# A nanobody against an archaeal LysR-type helix-turn-helix protein

The surface this nanobody covers is mostly helical, with a short loop at one edge, and mixes hydrophobic side chains with charged ones. It belongs to an HTH lysR-type domain-containing protein from a Thorarchaeota archaeon. Every structure and outcome here is a model's prediction, and none comes from an experiment.

Target sequence: MEIVRSLRPRWKLWLEKSGVYVFGLGAYTLLRAIQKTGSLSEGARLAGMSYRYAWGVVRKIEKQLGVKLIETHRGGAVGGGGATVTEAALELMSVFSKIGDEFERVAARTFPRD

Starting nanobody: EVQLQASGGGLVQAGGSLRLSCAASGRTSVGPASAWFRQAPGKEREFVTAISRYGVEKSYTDSVKGRFTISRDNAKNTVYLEMNSLKPEDTAVYYCATDDDLGFFVPLIELFTDYWGQGTQVTVSS

In silico complex, binder last:
Amino acid sequence: MEIVRSLRPRWKLWLEKSGVYVFGLGAYTLLRAIQKTGSLSEGARLAGMSYRYAWGVVRKIEKQLGVKLIETHRGGAVGGGGATVTEAALELMSVFSKIGDEFERVAARTFPRD
Amino acid sequence: EVQLQASGGGLVQAGGSLRLSCAASGRTSVGPASAWFRQAPGKEREFVTAISRYGVEKSYTDSVKGRFTISRDNAKNTVYLEMNSLKPEDTAVYYCATDDDLGFFVPLIELFTDYWGQGTQVTVSS
Repeated sequence: MEIVRSLRPRWKLWLEKSGVYVFGLGAYTLLRAIQKTGSLSEGARLAGMSYRYAWGVVRKIEKQLGVKLIETHRGGAVGGGGATVTEAALELMSVFSKIGDEFERVAARTFPRD
Repeated sequence: EVQLQASGGGLVQAGGSLRLSCAASGRTSVGPASAWFRQAPGKEREFVTAISRYGVEKSYTDSVKGRFTISRDNAKNTVYLEMNSLKPEDTAVYYCATDDDLGFFVPLIELFTDYWGQGTQVTVSS
């Protein structure tokens, strides 16, 4: 139908635990930035967050899930100390990304652009 | 490693059009998310546009909205940039870039671009 071809789907994705918001695009972006830079401070900057806010995002998820998402290092890299993402964080990022990719694939198949 | 080749640049009159292509060389693919950047002489490299793996998400810097269109053909491992209504300020070396992630979060490519192609010169004369 012609009207459907003029439409483009949009969605938001987040993960919940027991009906409570836990992990979404903001957290994904922050963890990706930390992974790439080795720094919470630089990762926060790249994700468009203050250092304090980014730390709060990480800590809240860690408390909700009972796992560490980043490990900090004494005498780390530039500003705010060094940080690496944990295997738990990598798993969350992977699952989030995989679900998002499947949504995009379905959207692209249902609403072809060209 | 991934090798990207941007092509299709050239000299064009203001108001004219060009189509840039970006293809992975060797045995690699143009990655999950792809973007175009440009760098004018004496300036920092700047973001132009990005496209997600399946083309559902696209983003454009304000100065090119309505004039430039990004697209991709995953079967050909190629990303395109259609540039219309070109202006002298569009003169730059254009680079394509890709991210090694799944690419559904455009413009995340700006944060995570691990591979840069060789650039192609676009010159717009008045």

Numbering runs sequentially along each chain and follows no antibody scheme. Replacements are always in the binder, and target residues are marked as such. Each variant is compared with the working design, the best so far, which is initially the starting nanobody.

## CDR2 and CDR3 on the helical face

The first variant makes R53I and Y54F in CDR2. R53 forms a salt bridge with target D101, while Y54 packs against target D101, E104 and R105 and shares a backbone hydrogen bond with that E104. The modelled interface deteriorates sharply, and the binder cannot be placed with confidence. A charge and a hydroxyl go together, so neither loss can be singled out.

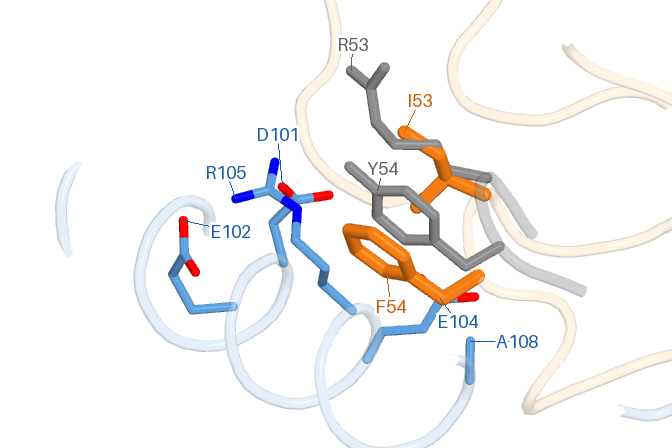
R53I and Y54F overlaid on the earlier pose near target D101, E104 and R105, with old side chains gray, new ones orange and target residues blue. Here and below, any dashes link polar atoms that lie close in one sampled model; some don't hold up in repeat predictions, and the text doesn't count them.

S52Y replaces a CDR2 serine hydrogen-bonded to target E104, and F104L a CDR3 ring resting on target G100. Again the modelled interface deteriorates severely, with no reliable pose. Tyrosine may crowd the serine's site, or leucine may cover the helix less well.

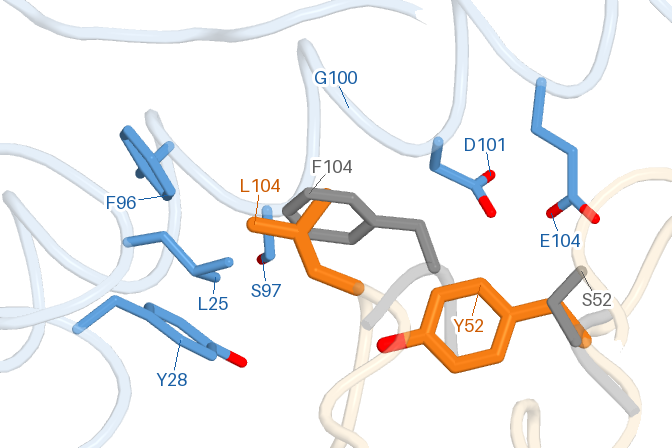
S52Y and F104L with target residues including F96, G100 and E104.

Next come E57S, D101G and F104W. Binder E57 pairs with target R10, binder D101 hydrogen-bonds to target Y28 and pairs with target R32, and F104 lies on target G100. The modelled interface improves, and this becomes the working design. S57 and G101 make only glancing contacts, but W104 packs against target W11, L13, F96, G100, D101 and E104 and hydrogen-bonds to the backbone of target S97. Glycine leaves room on a helix for a broad ring, so the tryptophan plausibly outweighs the lost salt bridges, though its effect is not isolated.

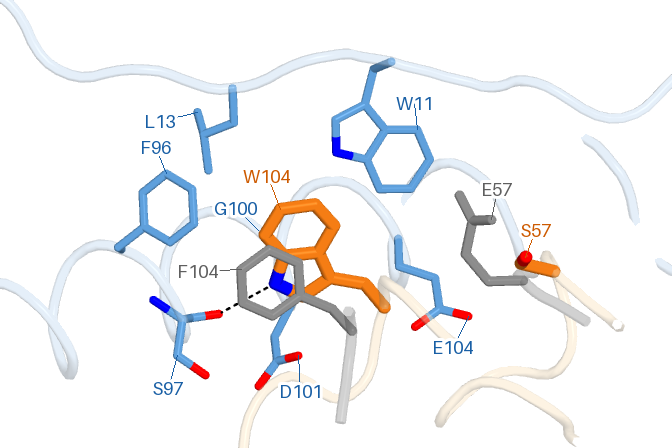
F104W and E57S with target W11, L13, F96, S97, G100, D101 and E104.

Another variant combines R53N, G103L and F112Q. R53 pairs with target D101, G103 grazes target D101 and E104, and F112 packs on target T29, R32 and A33. A steep deterioration of the modelled interface follows, leaving the pose uncertain. Lost charge, crowding at position 103 and lost aromatic packing are all possible causes.

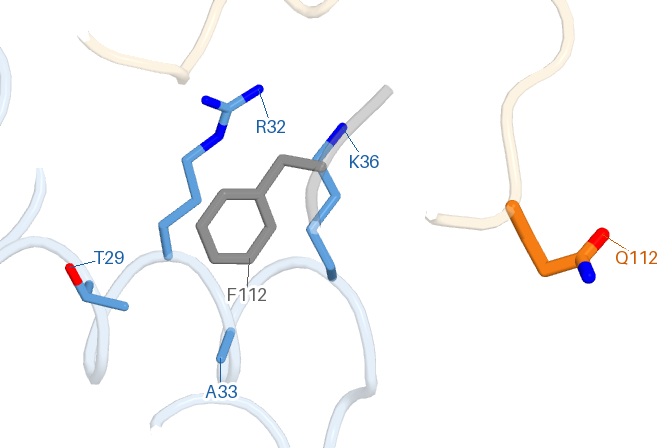
F112Q overlaid on the earlier pose beside target T29, R32, A33 and K36.

S52G removes the hydroxyl bonded to target E104, while G101N enlarges a residue that brushes target Y28, R32 and S97. The modelled interface deteriorates. N101 gains a backbone hydrogen bond with target Y28 and packs on target R32, but G52 has no lasting contact. Binder residues 54 to 56 lose their backbone bonds with target E104, although S57 gains a bond to it. The serine at 52 may therefore help organize the loop around this glutamate.

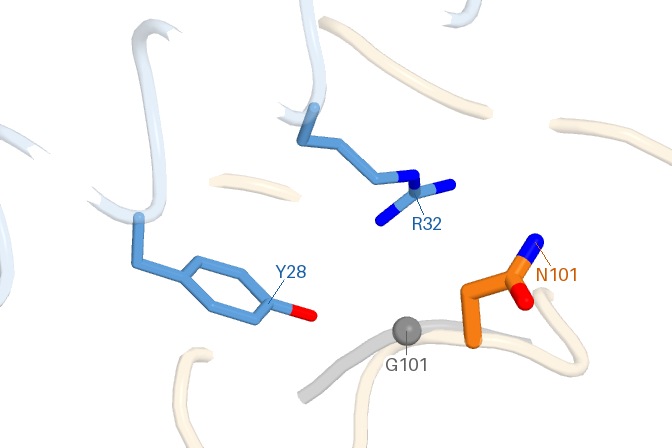
G101N beside target Y28 and R32.

R53Q and Y54R alter the salt bridge to target D101 and the ring lying on target E104 and R105. The modelled interface deteriorates greatly, and no dependable pose emerges. Moving the positive charge one place along may bring it too near target R105, while also sacrificing the ring.

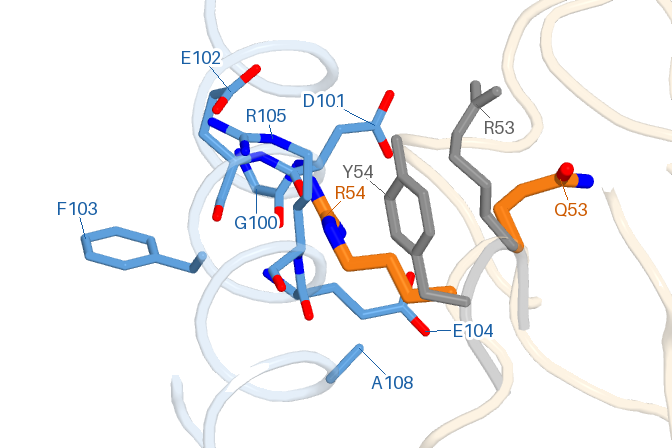
R53Q and Y54R overlaid on the earlier pose near target D101, E104 and R105.

## The CDR3 loop

G103S and F112N replace the glycine beside target D101 and E104 and the ring on target T29, R32 and A33. Here the modelled interface deteriorates sharply. S103 hydrogen-bonds to both target acids and N112 to target K36, yet W104 loses its bond to target S97 and its packing on target D101, and D114 loses its salt bridge with target R32. New hydrogen bonds seem a poor exchange for disturbing established contacts.

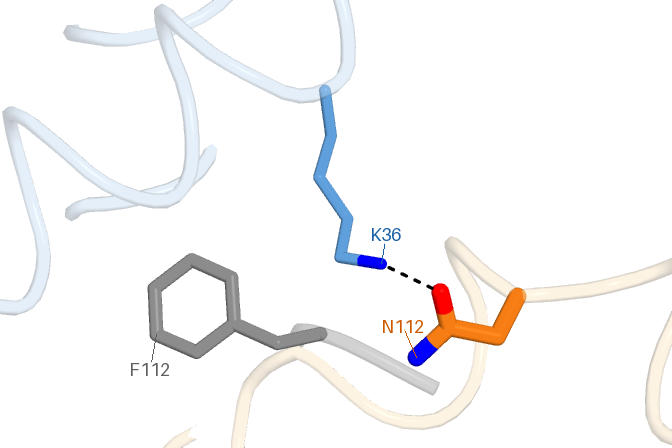
F112N beside target K36, with the old binder overlaid on the new pose.

G103A adds a methyl group to that same glycine, and W104F shrinks the ring spanning target W11, L13, F96 and G100. The modelled interface deteriorates. Neither new residue keeps a steady hold on the target, while binder D99 and T113 pick up target K36. The loop appears to shift, perhaps through crowding, the smaller ring or both.

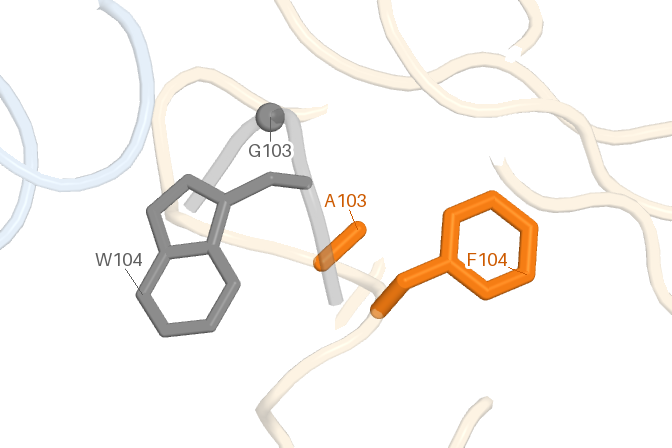
G103A and W104F, with the old binder overlaid on the new pose and no target residue near enough to draw.

With S52T and F105G, the residues replaced are the serine bonded to target E104 and a ring packed on target L25. The result is a deterioration of the modelled interface. T52 preserves the hydrogen bond, but G105 loses contact and neighbouring W104 gives up target S97 and D101. F105 may both cover the leucine and brace the tryptophan.

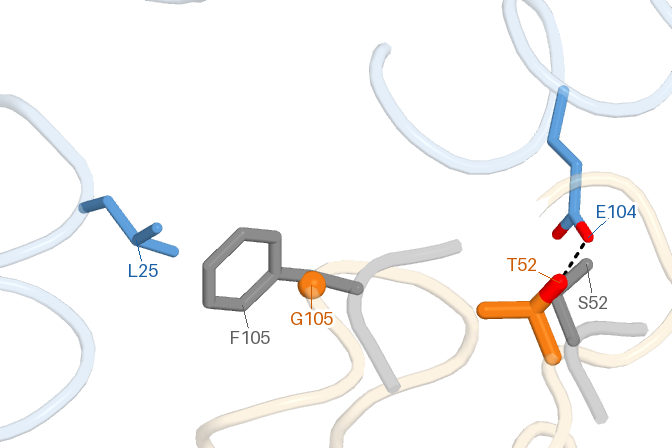
S52T and F105G with target E104 and L25.

## Around target D101, E104 and R32

R53H, Y54S and D99N change the partner of target D101, the ring on target E104 and R105, and an aspartate paired with target R32. The modelled interface deteriorates so far that the binder has no trustworthy placement. Weakening two charge pairs while removing a ring probably takes away too much support.

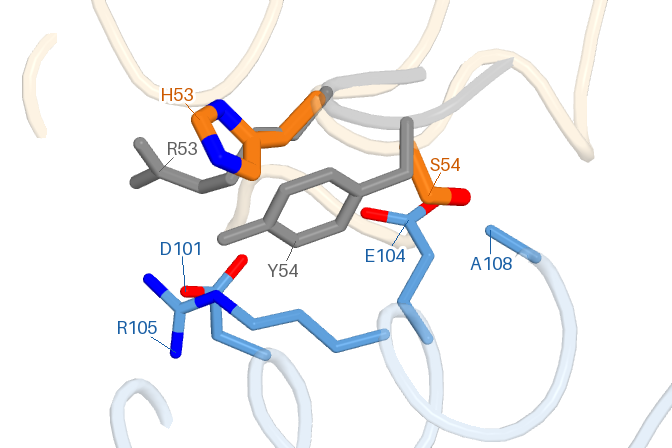
R53H and Y54S with target D101, E104, R105 and A108.

The next replacements are S52N, D99S and L111G, at residues that respectively bond to target E104, pair with target R32 and skim target L46. The modelled interface deteriorates heavily, again without a credible pose. This variant and the previous one both remove D99's charge, which suggests, without proving, that its salt bridge matters.

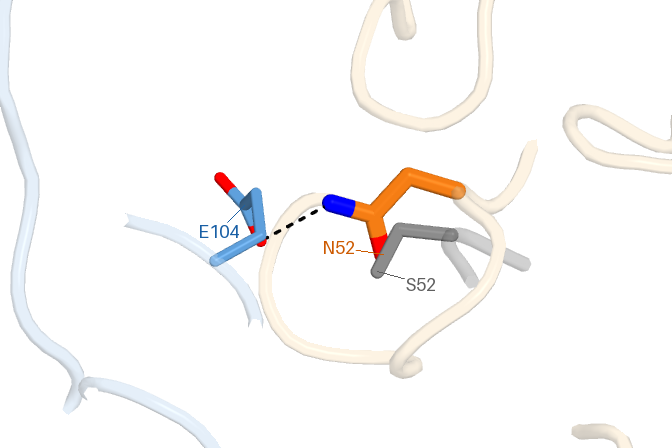
S52N beside target E104.

Y54K and V56F affect two residues with backbone bonds to target E104. Y54 also lies on target R105, and V56 nestles among target P9, A107 and A108. The deterioration of the modelled interface is large and the pose unresolved. Lysine may be repelled by target R105, and phenylalanine may overfill the valine's niche.

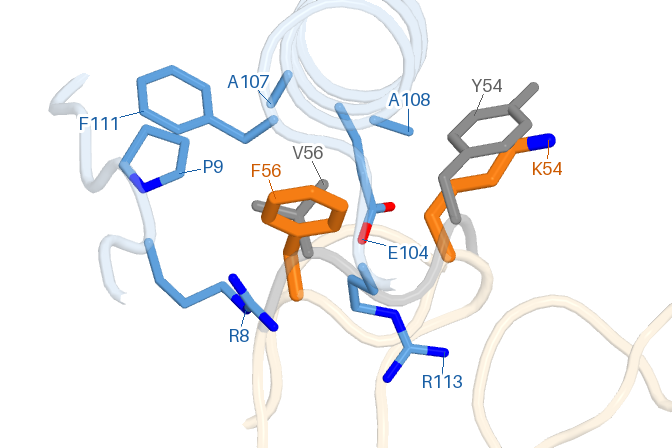
Y54K and V56F with target residues including P9, E104, A107 and A108.

## CDR1 and the edges of the interface

P32K changes a CDR1 proline with no steady contact, K58T a lysine near the like-charged target R113, and L108I a leucine on target Y28. The modelled interface holds about level, and the working design is retained. K32 bonds to target S97 and pairs with target D101, T58 grazes target R113, and I108 stays on target Y28. Lost contacts from R53, G55 and W104 may offset the gains.

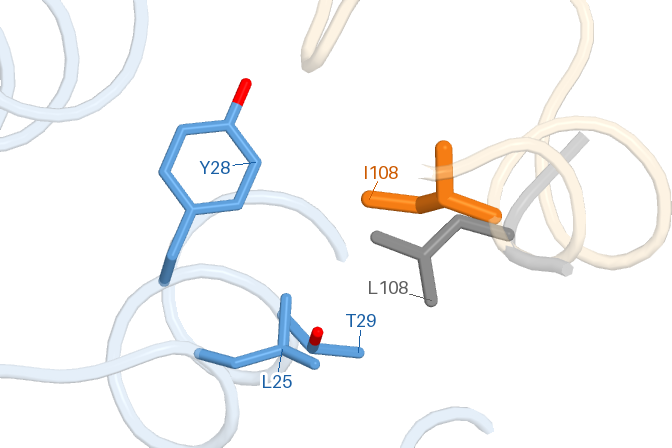
L108I beside target L25, Y28 and T29.

L102T and L111Q replace one leucine packed on target Y28, F96 and S97 and another at the edge of target L46. The modelled interface deteriorates steeply. Q111 gains a backbone bond with target K36, but T102 no longer reaches target F96, and both W104 and F112 lose contacts. Threonine is probably too short and polar for this aromatic patch.

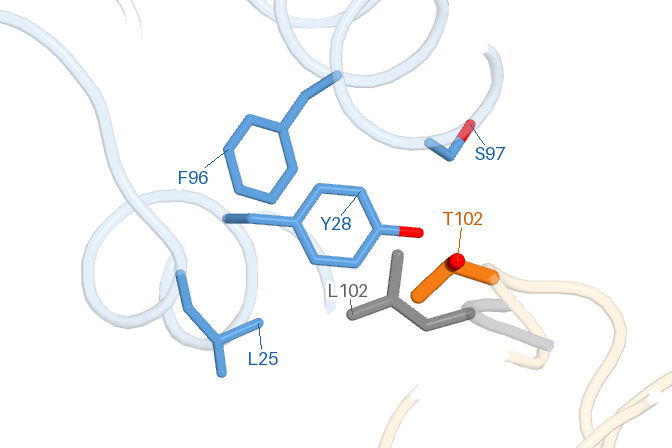
L102T with target L25, Y28, F96 and S97.

P32K returns alongside T113V, and neither original residue has a steady target contact. The modelled interface improves, giving a new working design. K32 hydrogen-bonds to target S97 and both packs and pairs with target D101, while V113 just brushes target K36. R53 loses some packing and W104 its hydrogen bond. The lysine suits this acidic spot, but its earlier appearance brought no net gain, so the accompanying replacements probably matter too.

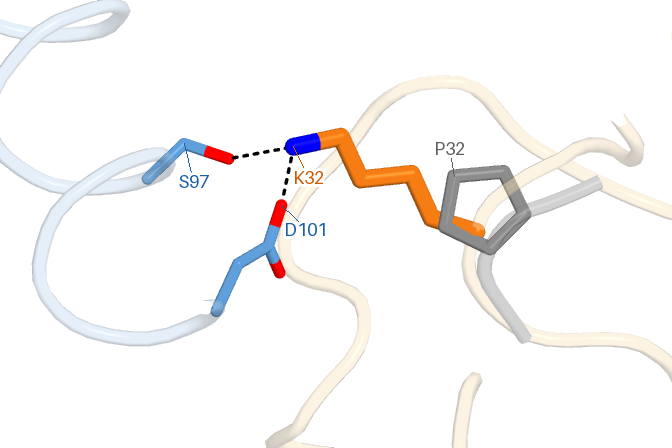
P32K beside target S97 and D101.

G31I, F105Y and L108I change a glycine without lasting contact, the ring on target L25 and the leucine on target Y28 and T29. The modelled interface is essentially unchanged, so none is kept. I31 finds no partner, Y105 still covers target L25, and I108 retains only target Y28. Binder D100 gains a salt bridge with target R32, to no evident net benefit.

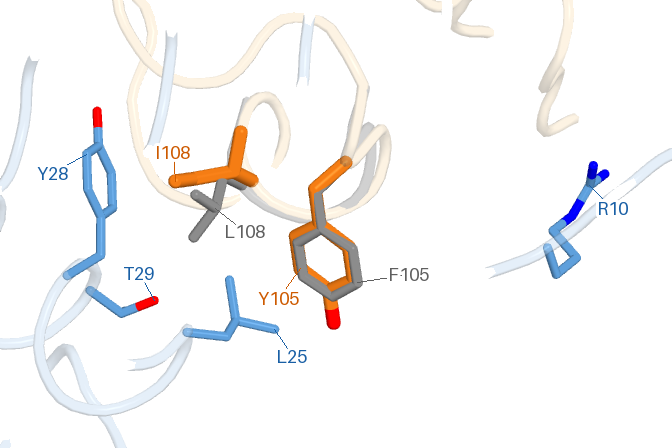
F105Y and L108I with target R10, L25, Y28 and T29.

## CDR2 and the hydrophobic rim

R53L and Y54W replace the arginine paired with target D101 and the tyrosine on target E104 and R105. The modelled interface improves, and both enter the working design. L53 packs on target D101, which also gains a backbone bond from G103. W54 keeps the tyrosine's contacts and extends to target A108. Earlier variants lacking R53 fared very poorly, but all carried other replacements and none had K32. With that lysine pairing with the target's aspartate, the arginine's charge may be dispensable.

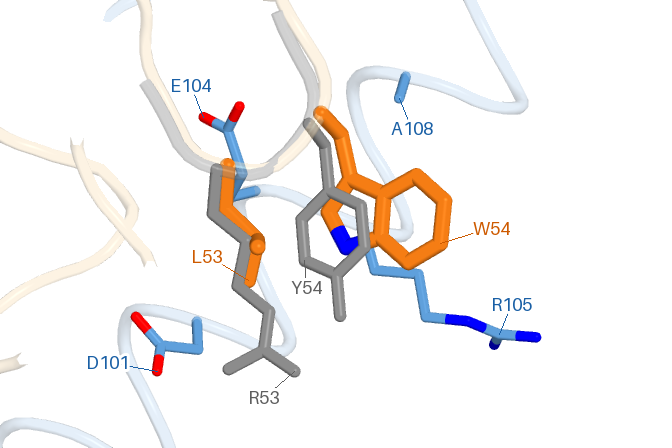
R53L and Y54W with target D101, E104, R105 and A108.

S57E restores the original glutamate where serine now bonds to target R10, and L111A shortens a leucine grazing target T29 and L46. The modelled interface deteriorates. E57 forms a salt bridge with target R10 and A111 packs on target L46, but W54, G55 and V56 each lose a contact. The charge pair may pull CDR2 out of position.

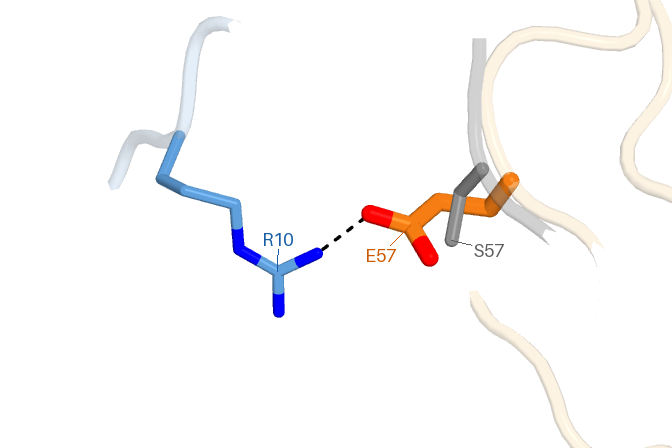
S57E beside target R10.

F105Y and L108I recur without G31I, replacing the residues on target L25 and on target Y28 and T29. The modelled interface neither improves nor deteriorates appreciably, and the working design stands. Y105 keeps its packing, while I108 only skims target Y28 and R32. This rim seems to tolerate similar side chains.

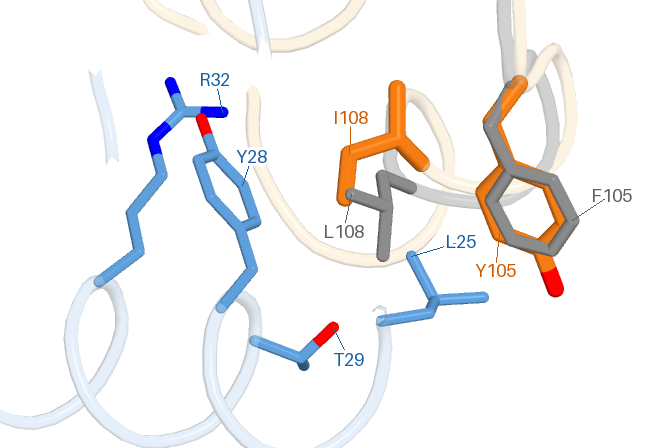
F105Y and L108I with target L25, Y28, T29 and R32.

## What the target wants from a binder

The best design carries P32K, R53L, Y54W, E57S, D101G, F104W and T113V. Its modelled interface is confidently placed and greatly improved over the start.

Final nanobody: EVQLQASGGGLVQAGGSLRLSCAASGRTSVGKASAWFRQAPGKEREFVTAISLWGVSKSYTDSVKGRFTISRDNAKNTVYLEMNSLKPEDTAVYYCATDDGLGWFVPLIELFVDYWGQGTQVTVSS

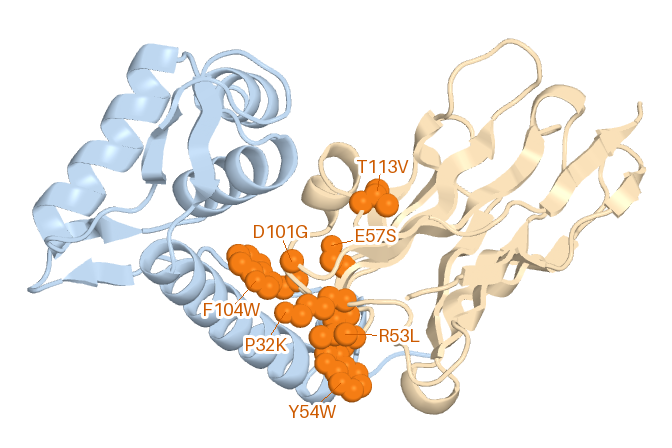
The whole final complex, with the target pale blue, the binder pale orange and side chains that differ from the start as orange spheres.

The predictions favor broad rings against the target's helical face: binder W104 over target G100 and toward W11, L13 and F96, and binder W54 along target E104, R105 and A108. Hydrophobic support comes from binder L102 on target Y28 and F96, phenylalanine or tyrosine at 105 on target L25, and F112 near target T29 and A33.

They also favor a compact CDR2 around target E104, with a small hydroxyl side chain at 52, valine at 56 and backbone hydrogen bonds intact. Binder K32 complements target D101, with leucine at 53 packing alongside, while binder D99 and D114 meet the basic patch of target R32 and K36.

The changes to avoid, according to these models, are side chains at binder position 103, bulk at 52 or 56, positive charge at 54, and smaller or polar replacements for the main packing residues. These are inferences from combined replacements, but they share a theme: a new salt bridge or hydrogen bond offers little predicted benefit if the surrounding contacts loosen.